Computed redesign of a minibinder against a recombinase family protein

The target is a recombinase family protein from Actinomycetes, and the sequence used may be one domain of it. Recombinases are enzymes that cut and rejoin DNA. The binder is a minibinder of 63 residues, with one strand followed by two helices.

Target: MARTAILYARSNRRENVDRQVRELEEWCDRAGVVPVSTVAEVAIGVRASRRCKQVLMDAAAGLADLVLIRDVSRLSEDPAQLEQIIGEHRSRLAISREDRHH

Starting design: QPYFPFVILLNGSYSKKDLKLFEKIIERFEERFKEAKGKVSPEDLALYEFIKNTYEIMKEELK

This is the structural model for those sequences.
């Protein structure tokens, strides 16, 4: 059975958010992962937003198998908050080893 | 325990921001360990090890 994912994208510019969504969708296609929700936001602050935290909680509640992000700085650029988020979700946090495809 | 890994997509060699954030987190842990003098919880030790291991993986992918 194919795994499901929530795609989360965040940047201070819409074009960067749109690029992140396309990258995550392309990854899903390559990996056979089903994107069941996409949360995309344009935000200026460095800390995780309310929407970001809800995405992590939805996945923890089993609404999707994965949360896909471009990199961890999309969650937070505040080291203390990022540490807290990683600690809360450690058993679910992984880094993809997939490099690229031709 | 359920395993729902978050997948972090790395675009080639461009996770330098992640490296810098992890370096800062590691520095914060090591300062706390120095101040704690053996009062570090098993949960904090496990998180520290996870972050260091993840940091090394990210460094390897950027090579």
């Amino acid at each position: 059975m194919a795994r499901t994912a929530i795609l989360y994208a965040r940047s201070n510019r819409r074009e960067n958010v749109d690029r992140q969504v396309r990258e995550l969708e392309e990854w899903c296609d390559r990996a056979g992962v089903v994107p069941v929700s996409t949360v995309a936001e344009v935000a200026i602050g460095v800390r995780a937003s309310r929407r970001c935290k809800q995405v992590l909680m939805d996945a923890a509640a089993g609404l999707a198998d994965l949360v896909l992000i471009r990199d961890v700085s999309r969650l937070s650029e505040d080291p203390a908050q990022l540490e807290q988020i990683i600690g809360e979700h450690r058993s679910r946090l992984a880094i993809s080893r997939e490099d690229r495809h031709h | 325990q359920p395993y729902f890994p978050f997948v972090i997509l790395l675009n080639g060699s461009y996770s330098k921001k992640d490296l810098k954030l992890f370096e800062k987190i590691i520095e914060r842990f090591e300062e706390r360990f120095k101040e704690a003098k053996g009062k570090v919880s098993p949960e904090d030790l496990a998180l520290y090890e996870f972050i260091k291991n993840t940091y090394e993986i990210m460094k390897e992918e950027l090579k």

Every pose and every binding effect below is a computer prediction, not a measurement, and whether any of these designs really binds is unknown. Ranks give the computed order of expected binding. Each mutant is compared with the template, the best-ranked design up to that point.

In the starting model, binder strand 1 lies against target strand residues. Binder F6 contacts target L56, V67, H89 and R92; V7 contacts L66 and L68; I8 contacts I69, D71 and L93. Binder L9 sits on target L24 and W27 and shares a backbone hydrogen bond with I69. Binder helix 1 faces the target's 79-83 region: L21 and I25 meet P79 and L82, while R28 and R32 form salt bridges with E83. K17 pairs with target E77. D18 lies near the like-charged D71, but its side chain hydrogen-bonds to the backbone of S73. Binder helix 2 places L47 and F50 on target I86, T54 and M58 on I95, and E61 in a salt bridge with R97.

1. This mutant carries two replacements, I8->A in strand 1 and L47->F in helix 2. It ranks far lower than the template, which stays in place. In the template, I8 covers target I69, D71 and L93, and L47 covers I86 and G87. The mutant's pose is too uncertain to show what replaces those contacts. Alanine offers much less apolar surface than isoleucine, which may contribute, but the two changes are not separated.

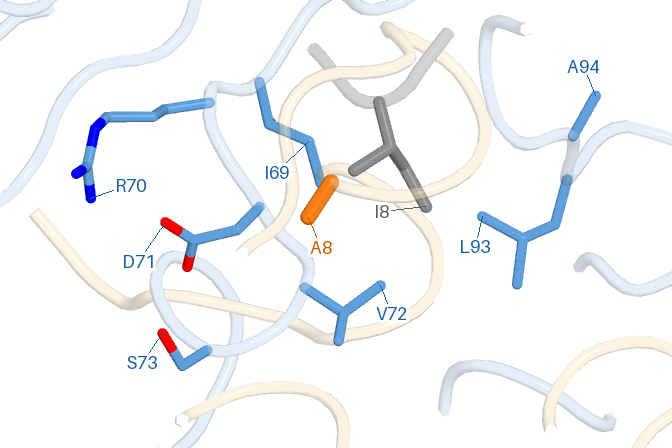
Close-up of I8->A, laid onto the template's pose, with the old side chain gray, the new one orange and target residues I69, R70, D71, V72, S73, L93 and A94 blue. Here and below, any dashes link polar atoms that lie close in one sampled model; some don't hold up in repeat predictions, and the text doesn't count them.

2. The replacements are K24->R in helix 1 and F50->Y in helix 2. The pair is predicted to impair binding severely, and neither is kept. Binder K24 rests on target P79, and F50 sits between I86 and L93, both apolar. No reliable pose emerges for the mutant. Arginine keeps lysine's charge, whereas tyrosine brings a polar hydroxyl to an apolar site; that could matter, though the pair leaves the cause open.

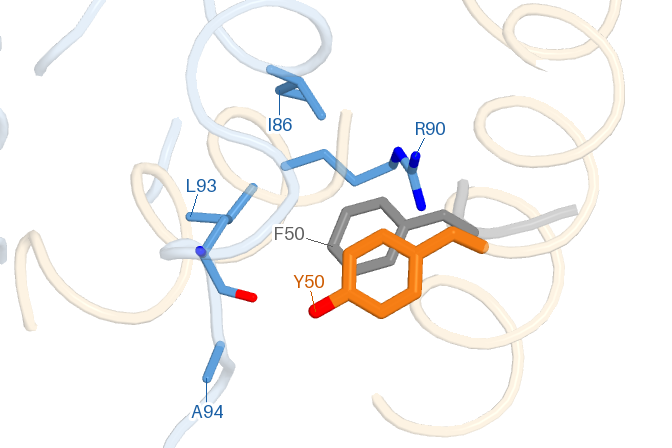
Close-up of F50->Y, laid onto the template's pose, with target residues I86, R90, L93 and A94.

3. Here L47->V, in helix 2, is the only replacement. The mutant ranks lower than the template, which is unchanged. Binder L47 packs against target I86 and G87, and the model gives no dependable view of what V47 does there. Valine is smaller than leucine, so it probably fills this apolar contact less well.

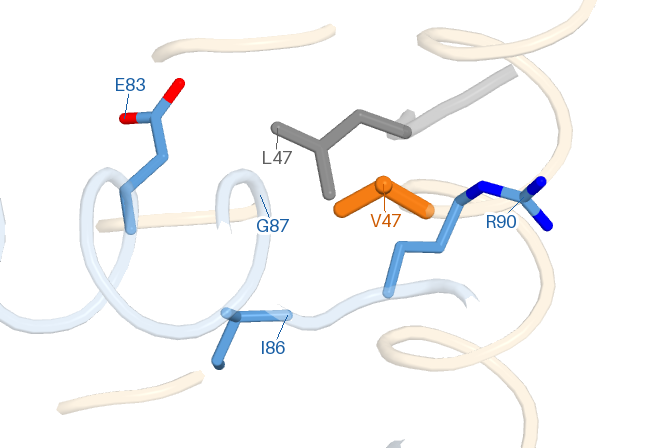
Close-up of L47->V, with target residues E83, I86, G87 and R90.

4. Near the start of helix 1, D18->Y is made alone. The mutant is expected to be a weaker binder, so D18 remains. In the template, the D18 side chain touches target D71 and V72 and hydrogen-bonds to the backbone of S73. The contacts of Y18 cannot be read with confidence. The likely cost is the small, charged side chain that made that hydrogen bond, a loss that outweighs any relief from the nearby negative charge of D71.

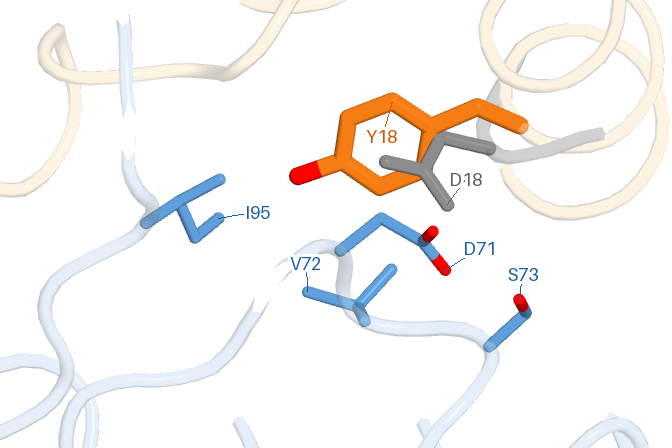
Close-up of D18->Y, with target residues D71, V72, S73 and I95.

5. This mutant combines V7->A in strand 1 with A46->G in helix 2. It ranks about level with the template and is not carried forward. Binder V7 loses its side-chain packing on target L66 and L68, but A7 shares a backbone hydrogen bond with V67. G46 gains a backbone hydrogen bond to R90, which A46 only grazes, and binder N11 now reaches E98. These gains may offset the lost apolar surface.

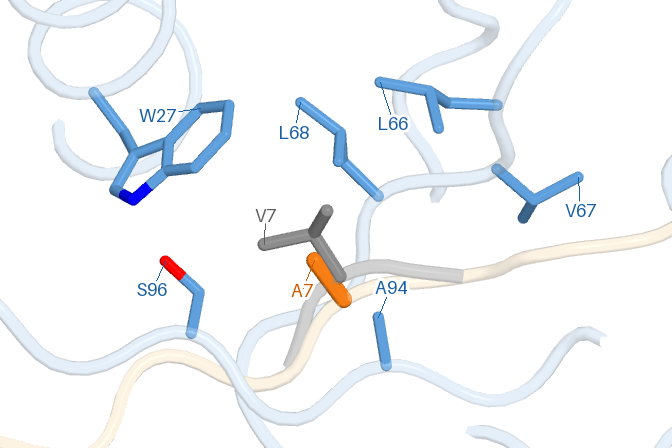
Close-up of V7->A, with target residues W27, L66, V67, L68, A94 and S96.

6. Position 18 in helix 1 changes again, this time as D18->F. The mutant ranks lower, and the template keeps its aspartate. The contacts at stake are those with target D71 and V72 and the side-chain hydrogen bond to the S73 backbone. Phenylalanine cannot make that bond with its side chain, which is a plausible reason for the drop, although its own placement is not confidently modelled.

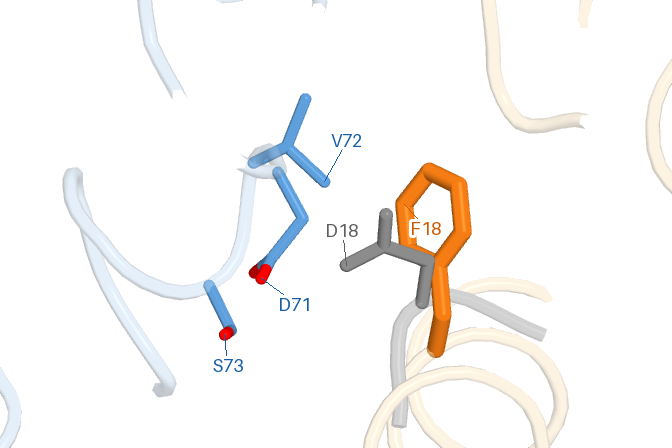
Close-up of D18->F, with target residues D71, V72 and S73.

7. In strand 1, L9->W is the sole replacement. The mutant is predicted to bind about as well as the template, which stays as it was. Leucine packs on target L24 and W27 and has a backbone hydrogen bond with I69. Tryptophan gives these up and packs on E23, I69 and R70 instead, while binder T54 loses I95. The larger aromatic surface may make up for what is lost.

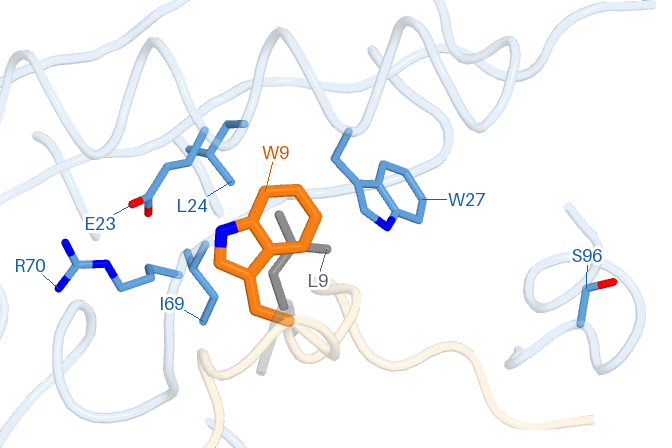
Close-up of L9->W, with target residues E23, L24, W27, I69, R70 and S96.

8. The two replacements are R32->M in helix 1 and L47->I in helix 2. The mutant ranks far lower, and both original residues stay. Binder R32 forms a salt bridge with target E83, and L47 packs on I86 and G87. No trustworthy pose shows the new side chains. Methionine has no charge to offer E83, which probably hurts, but the share due to isoleucine at 47 is unknown.

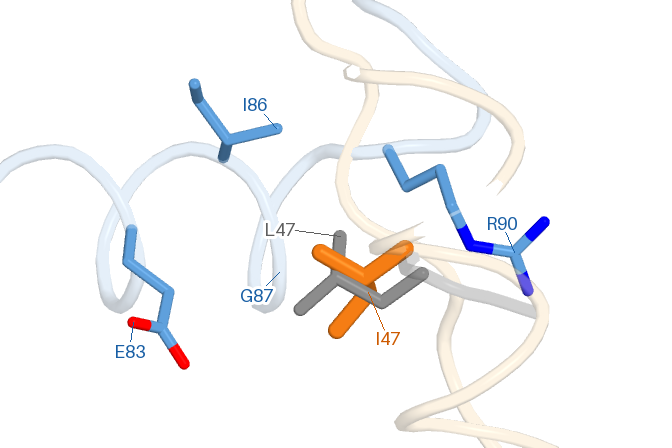
Close-up of L47->I, laid onto the template's pose, with target residues E83, I86, G87 and R90.

9. I25->V in helix 1 is paired with I51->P in helix 2. Together they are predicted to impair binding severely, and the template is retained. Binder I25 packs on target P79, L82 and E83, whereas I51 only grazes I86. The mutant's pose is unreliable. Proline commonly disrupts helices, so damage to helix 2 is a reasonable suspicion, but the valine is not tested separately.

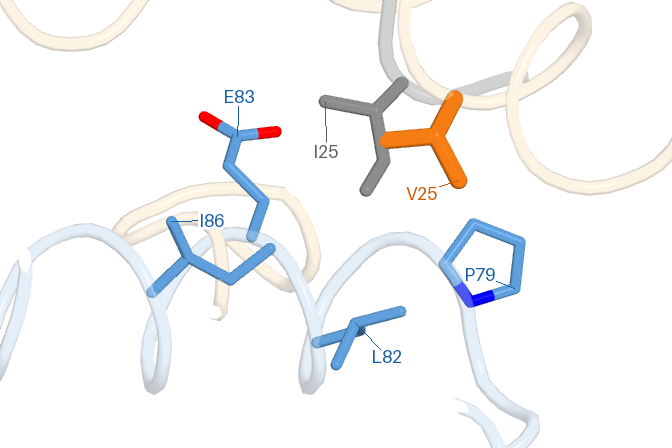
Close-up of I25->V, laid onto the template's pose, with target residues P79, L82, E83 and I86.

10. Both replacements lie in helix 2: A46->G and I57->M. The mutant ranks about the same as the template and is not adopted. G46 makes a backbone hydrogen bond to target R90. Binder I57 packs on R97, whereas M57 only skims I95. The gain at one position may balance the loss at the other.

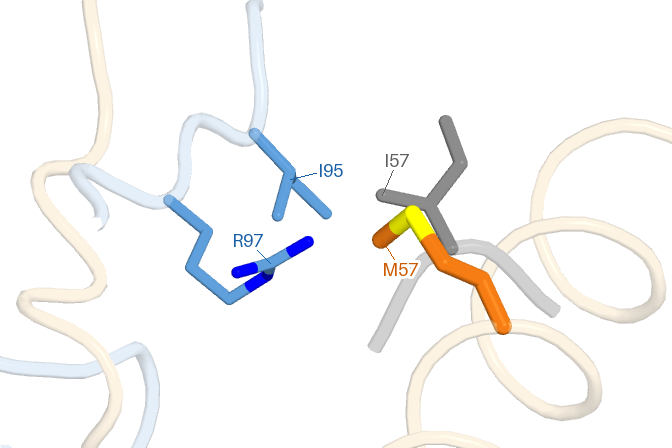
Close-up of I57->M, with target residues I95 and R97.

11. R28->Y, in helix 1, stands alone here. The mutant is expected to be a far weaker binder, and arginine stays in the template. Binder R28 packs on target A80 and forms a salt bridge with E83. The modelled position of Y28 is not dependable, but tyrosine lacks arginine's positive charge, so losing the partner for E83 is the likely harm.

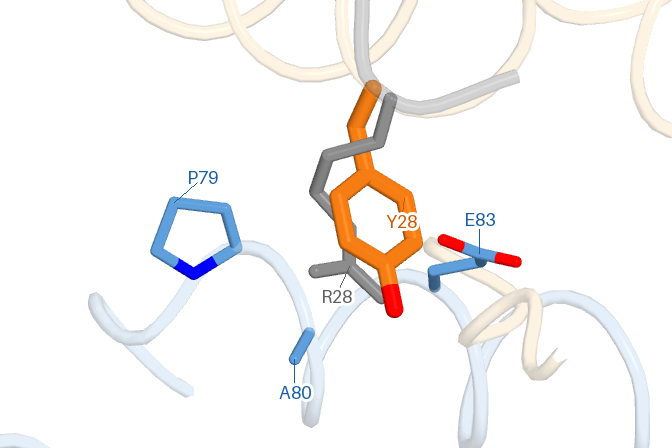
Close-up of R28->Y, laid onto the template's pose, with target residues P79, A80 and E83.

12. P5->K in strand 1 is combined with F29->L in helix 1. The mutant ranks higher and becomes the new template, carrying both replacements. Direct contacts hardly change: residue 5 still packs on target R92, and residue 29 on E83. Elsewhere, binder A46 now packs on R90 and I51 on I86. These small gains in helix 2 do not clearly explain the result, nor do they show which replacement matters.

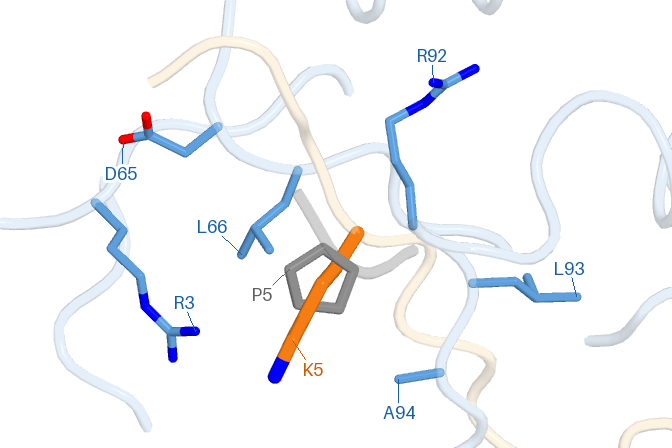
Close-up of P5->K, with target residues R3, D65, L66, R92, L93 and A94.

13. On this template, V7->E is made in strand 1. The mutant is predicted to bind about equally well, and V7 is kept. Valine now only lightly touches target V67, I69, A94 and S96. E7 forms a salt bridge with R3, packs on L66 and shares a backbone hydrogen bond with V67; binder I8 gains one with A94. The opposite charges suit each other, yet the contacts do not show why the added bonds bring no predicted benefit.

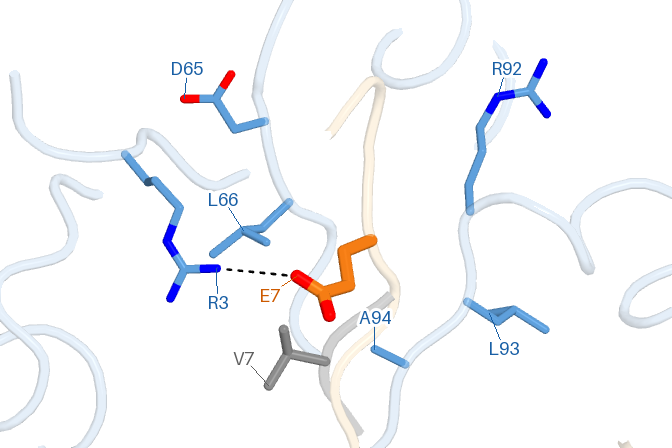
Close-up of V7->E, with the template binder laid onto the mutant's pose and target residues R3, D65, L66, R92, L93 and A94.

14. The replacements are Y14->F, in the loop after strand 1, and L62->G, near the end of helix 2. The mutant ranks about level, so the template does not change. Binder Y14 lightly touches target R70 and D71, and F14 has no lasting contact. Residue 62 has none before or after. With so little interface involved, a neutral prediction is unsurprising.

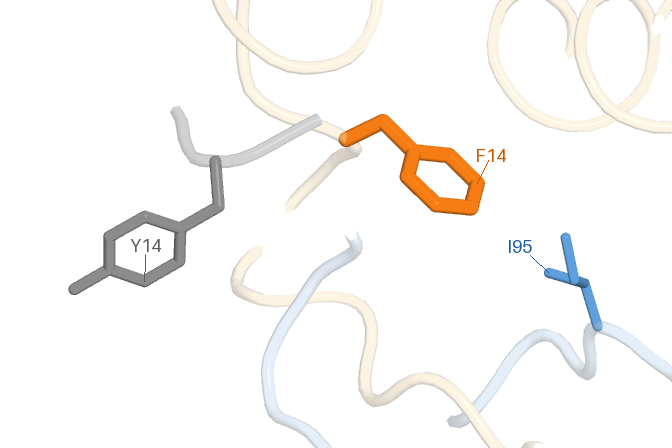
Close-up of Y14->F, with the template binder laid onto the mutant's pose and target residue I95.

15. L21->Y in helix 1 is joined by A46->G in helix 2. The mutant ranks lower, and neither replacement is carried forward. Y21 still meets target S73, E77 and L82 but loses P79, while binder D18 loses its hydrogen bond to the S73 backbone. G46 merely brushes R90, where A46 packs. Binder K5 gains L66. Tyrosine's bulk and polarity may fit less well than leucine, though the pair prevents a firm assignment.

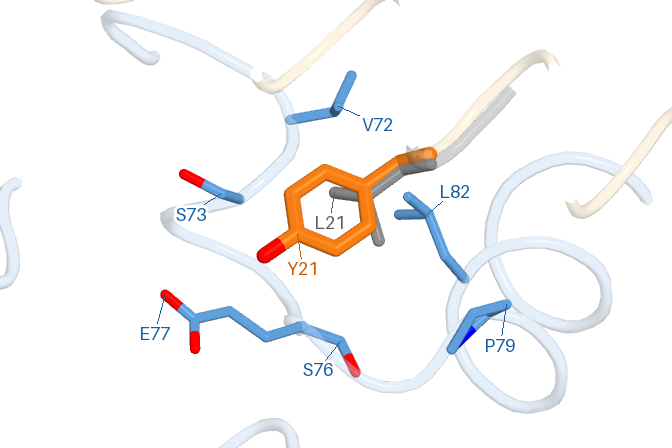
Close-up of L21->Y, with target residues V72, S73, S76, E77, P79 and L82.

16. Two strand 1 replacements come together, I8->L and L10->Y. The mutant is predicted to bind about as well as the template, which is retained. L8 packs on target I69, V72, L93 and I95 and shares backbone hydrogen bonds with A94 and S96, where I8 touched little. Y10 packs on R70, D71, I95, S96 and R97, but binder K5 loses R92. The contacts do not explain why so many additions leave the rank unmoved.

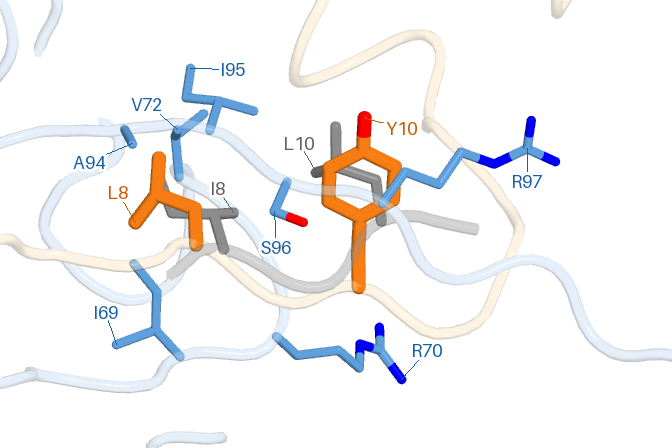
Close-up of I8->L and L10->Y, with target residues I69, R70, V72, A94, I95, S96 and R97.

17. L10->G in strand 1 is paired with T54->I in helix 2. The mutant ranks higher and becomes the template with both replacements. Binder L10 only grazed target R70 and S96, so glycine, which makes no lasting contact, gives up little. I54 keeps the packing on I95, and its more apolar side chain may suit that residue better than threonine. Binder Y14 gains R97 while A46 loses R90. The separate contributions are unresolved.

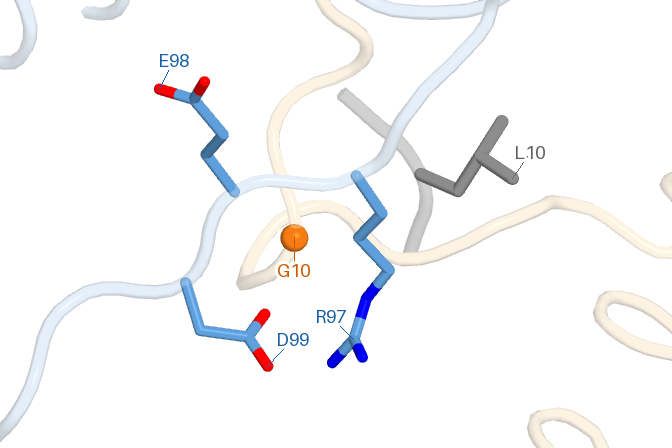
Close-up of L10->G, with the template binder laid onto the mutant's pose and target residues R97, E98 and D99.

18. G12->Q, in the loop, accompanies L47->N, in helix 2. The mutant is expected to be a weaker binder, and the template stands. Residue 12 has no lasting target contact in either form. N47 swaps packing on target I86 and G87 for a hydrogen bond to R90, and binder E43 adds a salt bridge with R90. Binder F22 loses I86, and R28 loses P79. Polar asparagine probably serves this apolar contact poorly, though G12->Q is not excluded as a cause.

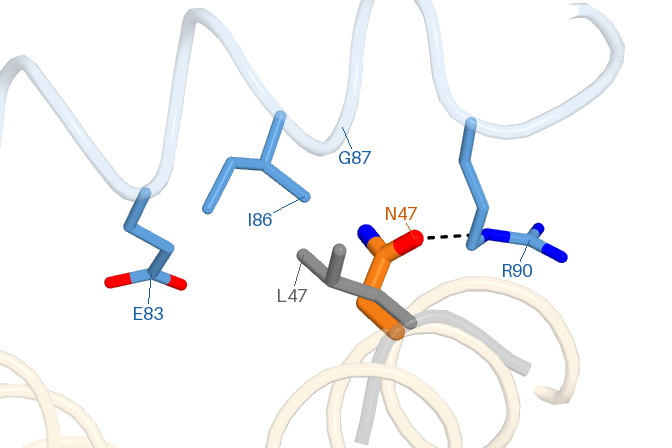
Close-up of L47->N, with target residues E83, I86, G87 and R90.

19. F6->I, in strand 1, is the only replacement. The mutant ranks far higher and becomes the template. F6 packs on target L56, L75, L93 and I95 and shares a backbone hydrogen bond with A94. I6 packs on L56, I69 and L93, keeps the bond with A94 and adds one with S96. Binder F4 and K5 gain backbone hydrogen bonds with A94 and D65, and P2 reaches G62. The smaller isoleucine may let the strand pair more fully with the target.

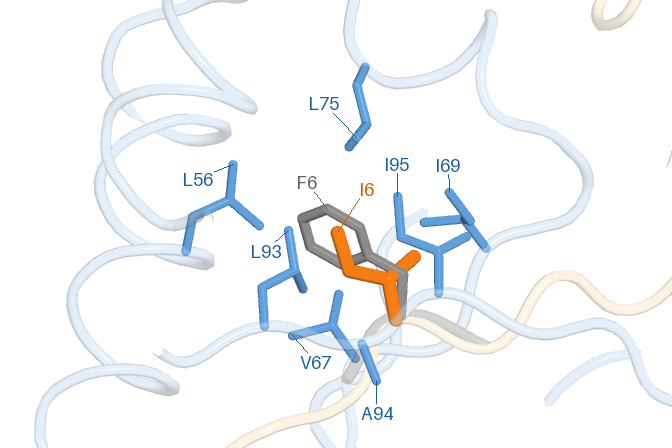
Close-up of F6->I, with target residues L56, V67, I69, L75, L93, A94 and I95.

The best design overall is this last mutant, which combines P5->K, F6->I, L10->G, F29->L and T54->I. It ranks far higher than the starting design, and its interface is modelled with confidence.

Final design: QPYFKIVILGNGSYSKKDLKLFEKIIERLEERFKEAKGKVSPEDLALYEFIKNIYEIMKEELK

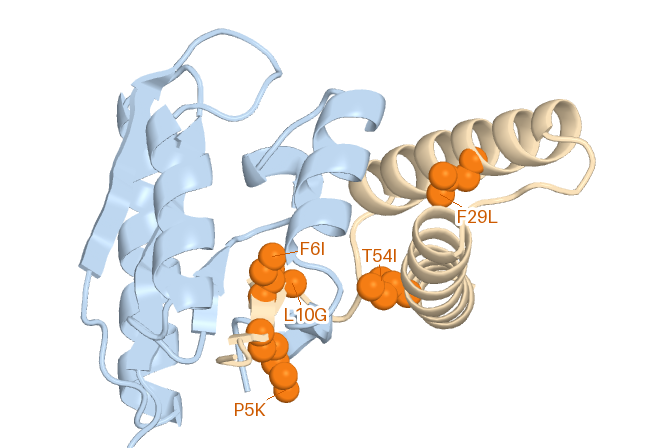
The whole final complex, with the target pale blue, the binder pale orange and the side chains that differ from the starting design shown as orange spheres.

What this target wants, as far as the predictions go, is first a well-paired strand. In the final model, binder residues 4 to 10 share backbone hydrogen bonds with target residues in both the 65-69 and 92-100 stretches. Isoleucine is favored over phenylalanine at position 6, the clearest single gain. Position 8 seems to want a sizeable apolar side chain: leucine is tolerated beside L10->Y, while alanine appears only in a poor pair. Position 7 is permissive, and tryptophan at 9 is neutral. Lysine at 5 and glycine at 10 belong to improved pairs, so their own value is unproven.

Helix 1 needs charge and apolar packing in the right places. The predictions favor aspartate at 18, where both aromatics rank lower, and arginine at 28, facing target E83. Arginine at 32 faces the same glutamate, but its loss was tested only alongside a change at 47. K17, opposite target E77, was never varied. Leucine at 21 looks preferable to tyrosine, again from a pair. Leucine at 29 is part of an improved pair.

Helix 2 calls for apolar side chains over target I86, L93 and I95. Leucine at 47 is the best supported: valine alone ranks lower, and phenylalanine, isoleucine and asparagine all occur in lower-ranked pairs. Phenylalanine at 50 and isoleucine at 54 fit the same pattern, with less certainty. E61, facing target R97, is untested.

The predictions therefore advise against removing the positive charge facing E83, replacing D18 with an aromatic, or trimming L47 or making it polar. Proline within helix 2 also looks risky. Extra contacts alone are a poor guide, since several mutants gain them without ranking higher.